The site on this target, a DUF3368 domain-containing protein from Cyanophyceae, poses a problem of mixed chemistry. Its helices present a patch of leucines and isoleucines flanked by arginines, and beside them lie loops with polar backbone groups. A binder has to cover a greasy surface while accommodating the charges and hydrogen-bonding groups around it.

The target sequence: MKAISNSSILIALSRIERLELLHLRFPEGILVPQAVWREVVETGSGRPGAEEVASVSWVTVRPVGNKALVSLLRLGLDEGEAEAIALSLEEPAEAILLDEKNARRTAKRLGWEHFTFAT

The starting design, an 84-residue minibinder: HDEDEIIEIFEKEADELFAELKALLNKTNNPKVRKAYKMFKKIQKKLKKKIKKGELSPEERADLLFMFIISIAQAILKVLDEED

Nothing here has been measured; every structure and outcome is a computational prediction.

At the start, the binder engages mainly through helices 1 and 3. On helix 1, I6, I9, F10 and L17 lie across a stretch that includes target I16, L21 and L24, while binder E13, E16 and E20 pair with target R18. Helix 3 sets F66, I69, I70, A73 and L77 against the hydrophobic patch, with D63 and D81 reaching target R25 and R15, respectively.

## Round 1: positions 73 and 76

With A to N at position 73 and I to A at position 76, the binder is predicted to hold the target far less firmly. On helix 3, A73 originally rests on target I16, which binder I76 only grazes. The variant has no reliable placement, so there are no new contacts to read. A larger, polar residue at 73 may suit this greasy spot poorly, but either edit could be responsible. The starting design stays.

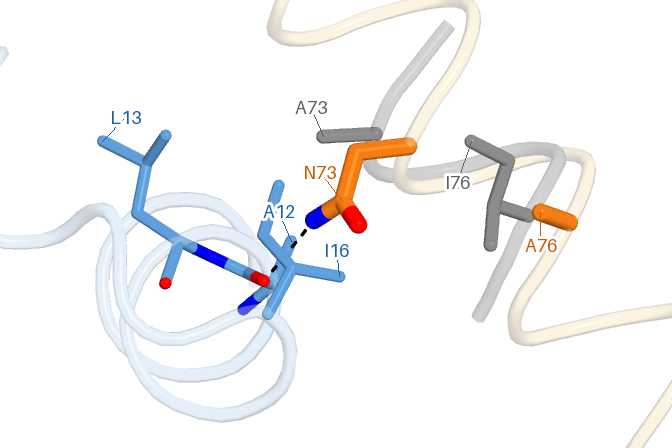
A to N at position 73 and I to A at position 76, with old side chains gray, new ones orange, and target A12, L13 and I16 blue. These views use one predicted model apiece and draw its polar contacts as dashes; the description keeps to bonds found in a majority of the models.

## Round 2: positions 13 and 20

The variant with E to Q at positions 13 and 20 has a predicted affinity similar to the start. On helix 1, Q13 trades a salt bridge with target R18 for a hydrogen bond and still lies against target L21, while Q20 all but lets go of the arginine. Binder E16 may supply enough countercharge. Neither edit is kept.

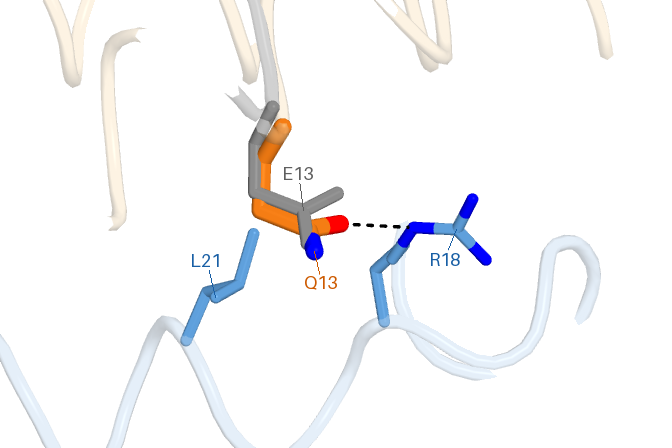
E to Q at position 13, beside target R18 and L21.

## Round 3: position 10

Once F to L at position 10 is made, the modelled interaction is about as strong as before. The helix 1 ring touches target L21, L24 and R25, whereas leucine finds no lasting partner. New packing elsewhere may compensate: binder A62, F66 and L77 pick up target R25, L21 and I16, respectively. F10 stays.

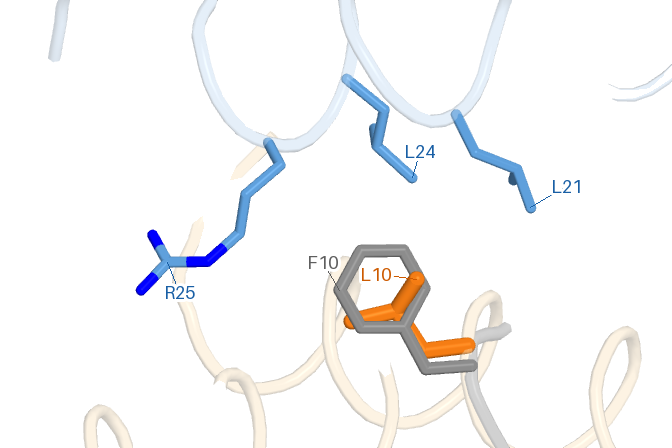
F to L at position 10, with target L21, L24 and R25.

## Round 4: positions 73 and 81

With A to E at position 73 and D to T at position 81, the binder's predicted hold is far weaker. The original helix 3 residues meet target I16 and R15, respectively, but the variant cannot be placed with confidence. Burying a carboxylate against isoleucine would be costly, though removing the salt bridge at 81 could also contribute. Both edits are dropped.

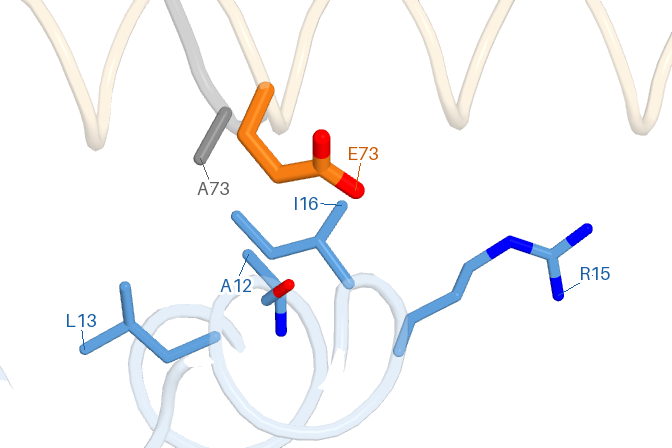
A to E at position 73, near target A12, L13, R15 and I16.

## Round 5: position 67

For M to N at position 67, predicted affinity is higher than in the starting design. The helix 3 methionine only brushes target A118. Asparagine settles against target T116 and F117 and hydrogen bonds to the F117 backbone, while binder I70 gains contact with target L13. A short amide plausibly suits the exposed peptide groups of this loop. This becomes the best design so far.

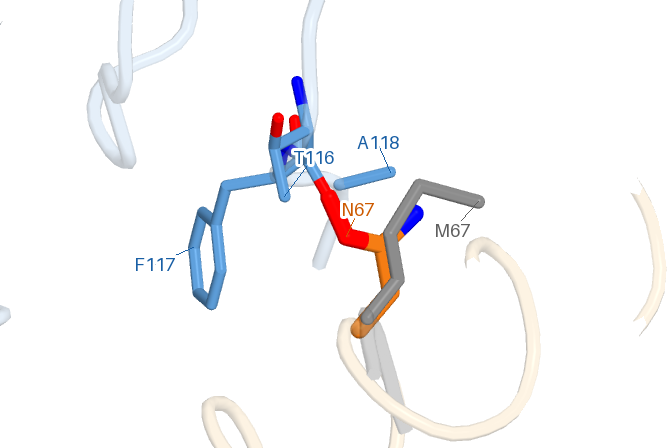
M to N at position 67, alongside target T116, F117 and A118.

## Round 6: position 71

After S to Y at position 71, the computed interaction is essentially preserved. The serine, on helix 3, scarcely reaches target A118 and T119, while tyrosine leans on target F117. That added aromatic contact brings no evident benefit, and the edit is left behind.

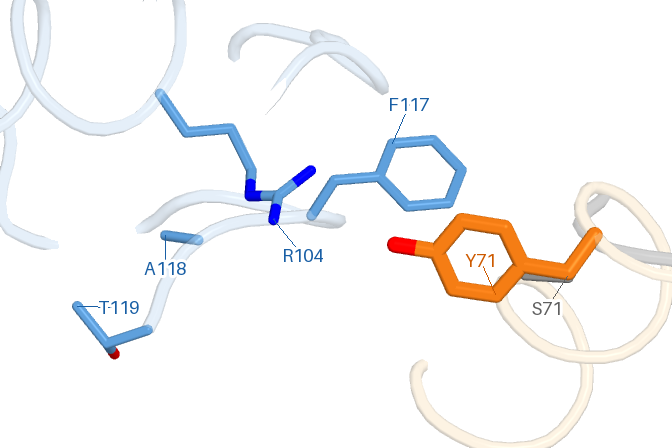
S to Y at position 71, with target R104, F117, A118 and T119.

## Round 7: position 81

With D to I at position 81, the binder is expected to hold the target about as firmly. The salt bridge from the end of helix 3 to target R15 disappears, and isoleucine makes no stable contact in its place. The ion pair seems dispensable, which points suspicion in round 4 toward position 73. D81 is retained.

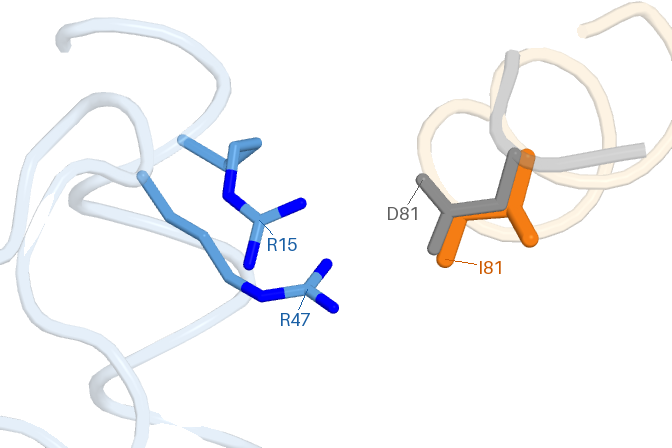
D to I at position 81, with target R15 and R47.

## Round 8: position 77

The variant with L to V at position 77 has higher predicted affinity than the best design so far. Leucine on helix 3 touches target I11, A12 and R15; valine keeps only A12 and R15. The shorter side chain may let the helix sit more comfortably, although the contacts alone do not explain the gain. V77 is carried forward with N67.

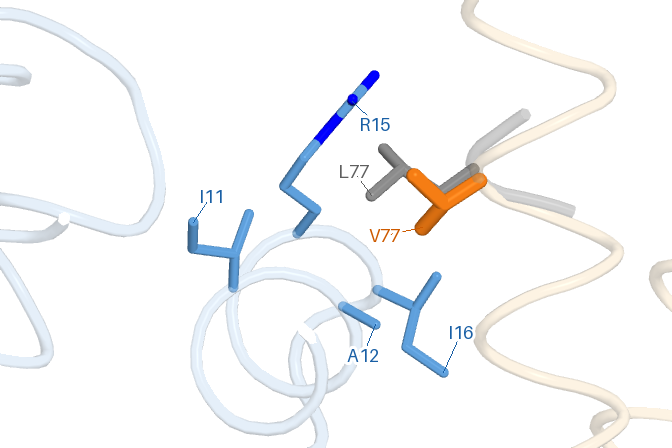
L to V at position 77, facing target I11, A12, R15 and I16.

## Round 9: position 2

Once D to R at position 2 is made, the predicted interaction stays much the same. Aspartate in the binder's opening loop has no regular partner, while arginine hydrogen bonds to the backbone of target L24. Meanwhile binder H1 loses target L24 and binder I70 loses target L13, perhaps cancelling any benefit. The edit is not adopted.

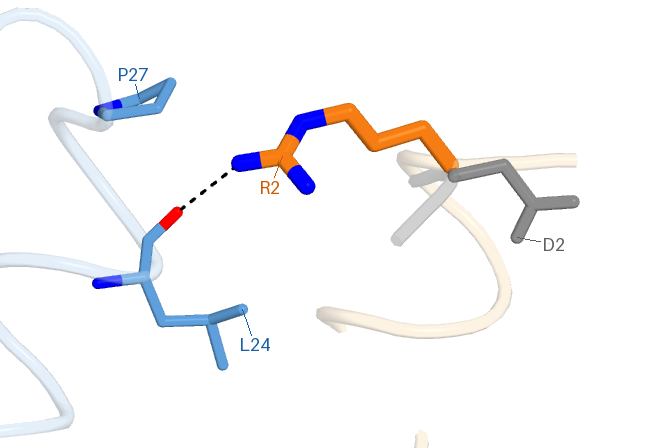
D to R at position 2, near target L24 and P27.

## Round 10: positions 66 and 73

With F to Y at position 66 and A to L at position 73, the modelled binder holds the target far less firmly. Beforehand, helix 3 sets F66 against target L22, R25 and F26, and A73 against target I16; afterwards no dependable complex emerges. Every variant enlarging A73 has fared badly, whether polar, charged or hydrophobic, suggesting a lack of room. Each carries another edit, however, and here the tyrosine hydroxyl could also interfere. Both edits are discarded.

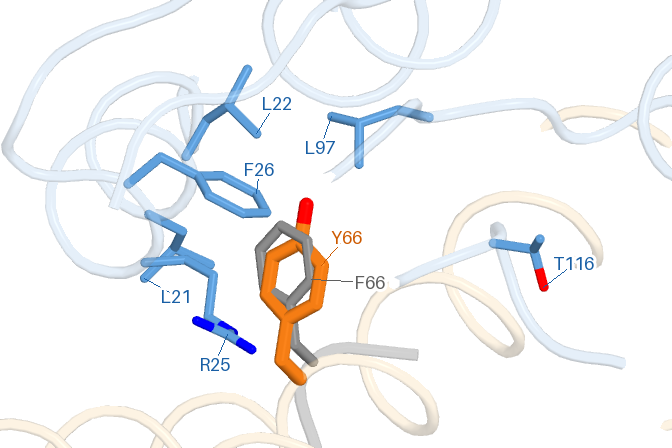
F to Y at position 66, among target residues including L21, L22, R25 and F26.

## Round 11: positions 37 and 66

For Y to H at position 37 together with F to L at position 66, predicted affinity is higher. Position 37, on helix 2, has no persistent target contact in either form. Binder L66 keeps the ring's partners, target L22, R25 and F26, and binder N67 regains packing against target T116. A smaller hydrophobe may fit better, but an indirect effect of H37 cannot be excluded. Both edits join the best design so far.

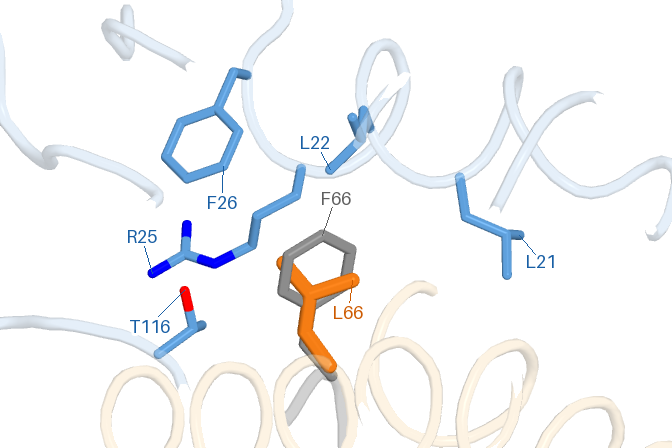
F to L at position 66, with target L21, L22, R25, F26 and T116.

## Round 12: positions 13 and 71

Once E to R at position 13 and S to Y at position 71 are made, the predicted interaction is undermined. Binder R13 still lies on target L21, but puts a positive charge against target R18 where there was a salt bridge. Position 71 shifts its contact from target F117 to T119. Repulsion is the likelier cause, since tyrosine alone made little difference in an earlier background. Neither edit survives.

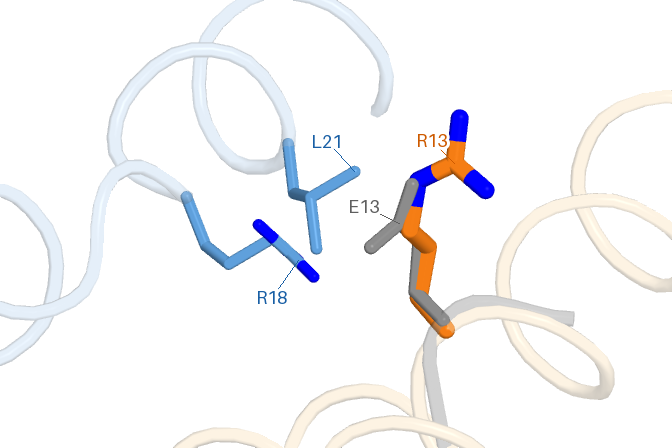
E to R at position 13, next to target R18 and L21.

## Round 13: positions 13 and 70

With E to I at position 13 and I to V at position 70, the binder is predicted to grip less firmly. Binder I13 touches target R18 and L21 without pairing charges, and V70, on helix 3, keeps target I9, L13 and F117. Helix 1 also loses contacts elsewhere: I6 leaves target L24, and L17 and E20 disengage from target R18. Either a shifted helix or thinner packing at 70 could account for the loss. Both edits are set aside.

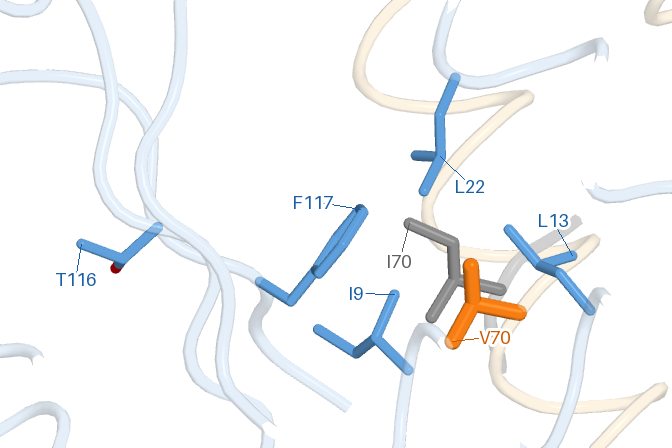
I to V at position 70, with target I9, L13, L22, T116 and F117.

## Round 14: positions 13 and 38

The variant with E to A at position 13 and K to R at position 38 shows similar computed affinity. Alanine gives up the salt bridge and only skims target R18 and L21. Position 38, on helix 2, remains unengaged, and binder N67 loses its packing on target T116. Losing the E13 charge therefore seems insufficient to explain rounds 12 and 13. The best design so far is unchanged.

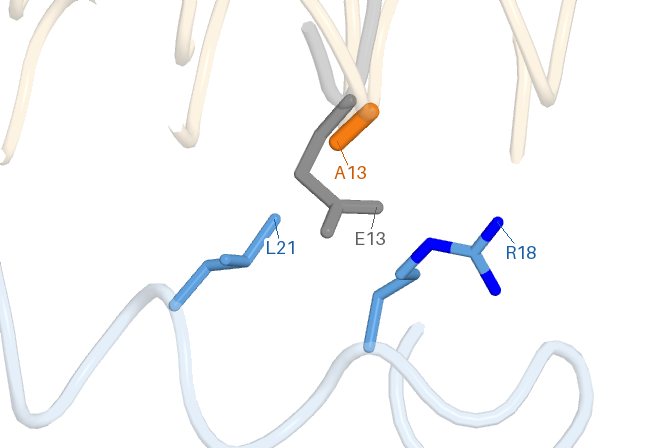
E to A at position 13, opposite target R18 and L21.

## Round 15: position 16

After E to Q at position 16, the modelled interaction holds roughly steady. The salt bridge from this helix 1 position to target R18 becomes a hydrogen bond. With binder E13 and E20 still present, the acids probably cover for one another. E16 stays.

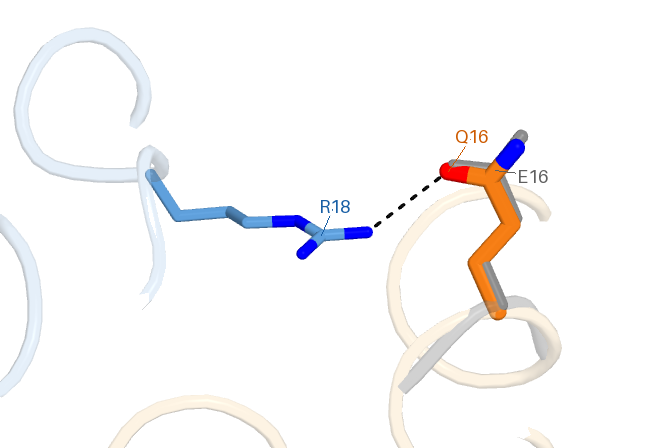
E to Q at position 16, beside target R18.

## Round 16: positions 71 and 74

With S to N at position 71 and Q to L at position 74, the binder is predicted to hold the target more firmly. On helix 3, N71 exchanges serine's contact with target F117 for A118 and T119, hydrogen bonding to the T119 backbone. L74 gives up glutamine's hydrogen bond to target D99 but rests against that residue, keeps target A12 and adds target I9. Both the backbone bond and the wider hydrophobic cover could help, and their shares cannot be separated. Both edits are kept.

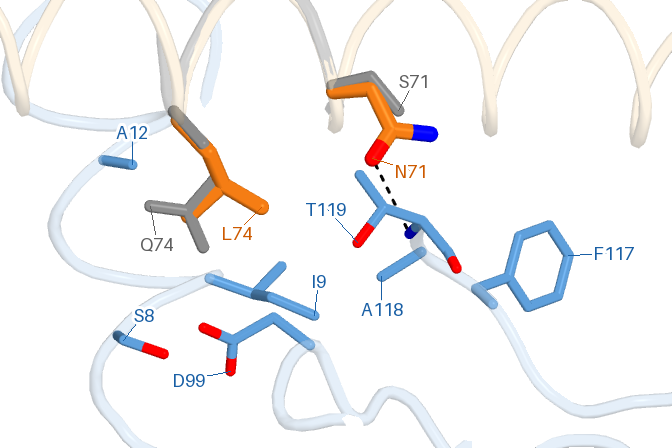
Q to L at position 74 and S to N at position 71, with target residues including I9, A12, D99, A118 and T119.

## What the target asks of a binder

The round 16 design is the best overall, with predicted binding far better than at the start. It carries H37, L66, N67, N71, L74 and V77.

Its sequence: HDEDEIIEIFEKEADELFAELKALLNKTNNPKVRKAHKMFKKIQKKLKKKIKKGELSPEERADLLLNFIINIALAIVKVLDEED

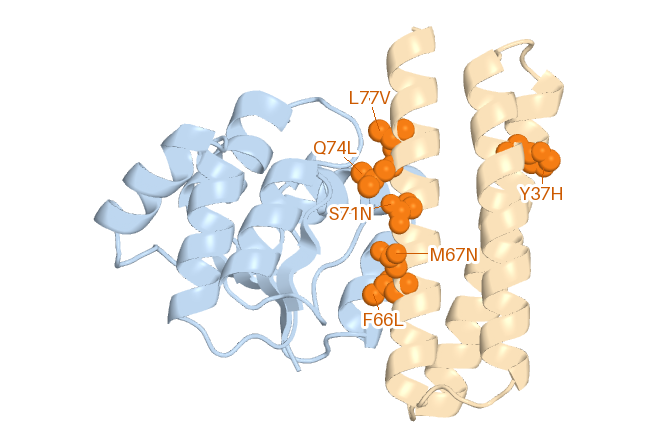
The final complex, with the target pale blue, the binder pale orange and side chains that differ from the start as orange spheres.

The predictions favor a compact, aliphatic face on helix 3. Binder L66 and I69 cover target L22 and L21, while binder I70, A73, L74 and V77 cover target I9, A12, L13 and I16. Bigger is not necessarily better: valine outperforms leucine at 77, and alanine is the safest choice at 73, although larger residues there were only tried in paired edits.

Along the target's terminal loop, the models favor short amides that reach the backbone. In the final complex, binder N67 bonds to target A118, having earlier bonded to F117, and binder N71 bonds to target T119. Only the benefit of N67 is seen in isolation.

Around the arginines, acidic partners are suitable: binder E13, E16 and E20 for target R18, E59 and D63 for target R25, and D81 for target R15. The pairs tested, at R18 and R15, appear individually dispensable, and extra contacts from R2 or Y71 bring no predicted gain. The predictions argue against bulk at 73, a positive charge at 13 facing target R18, and combining isoleucine at 13 with valine at 70.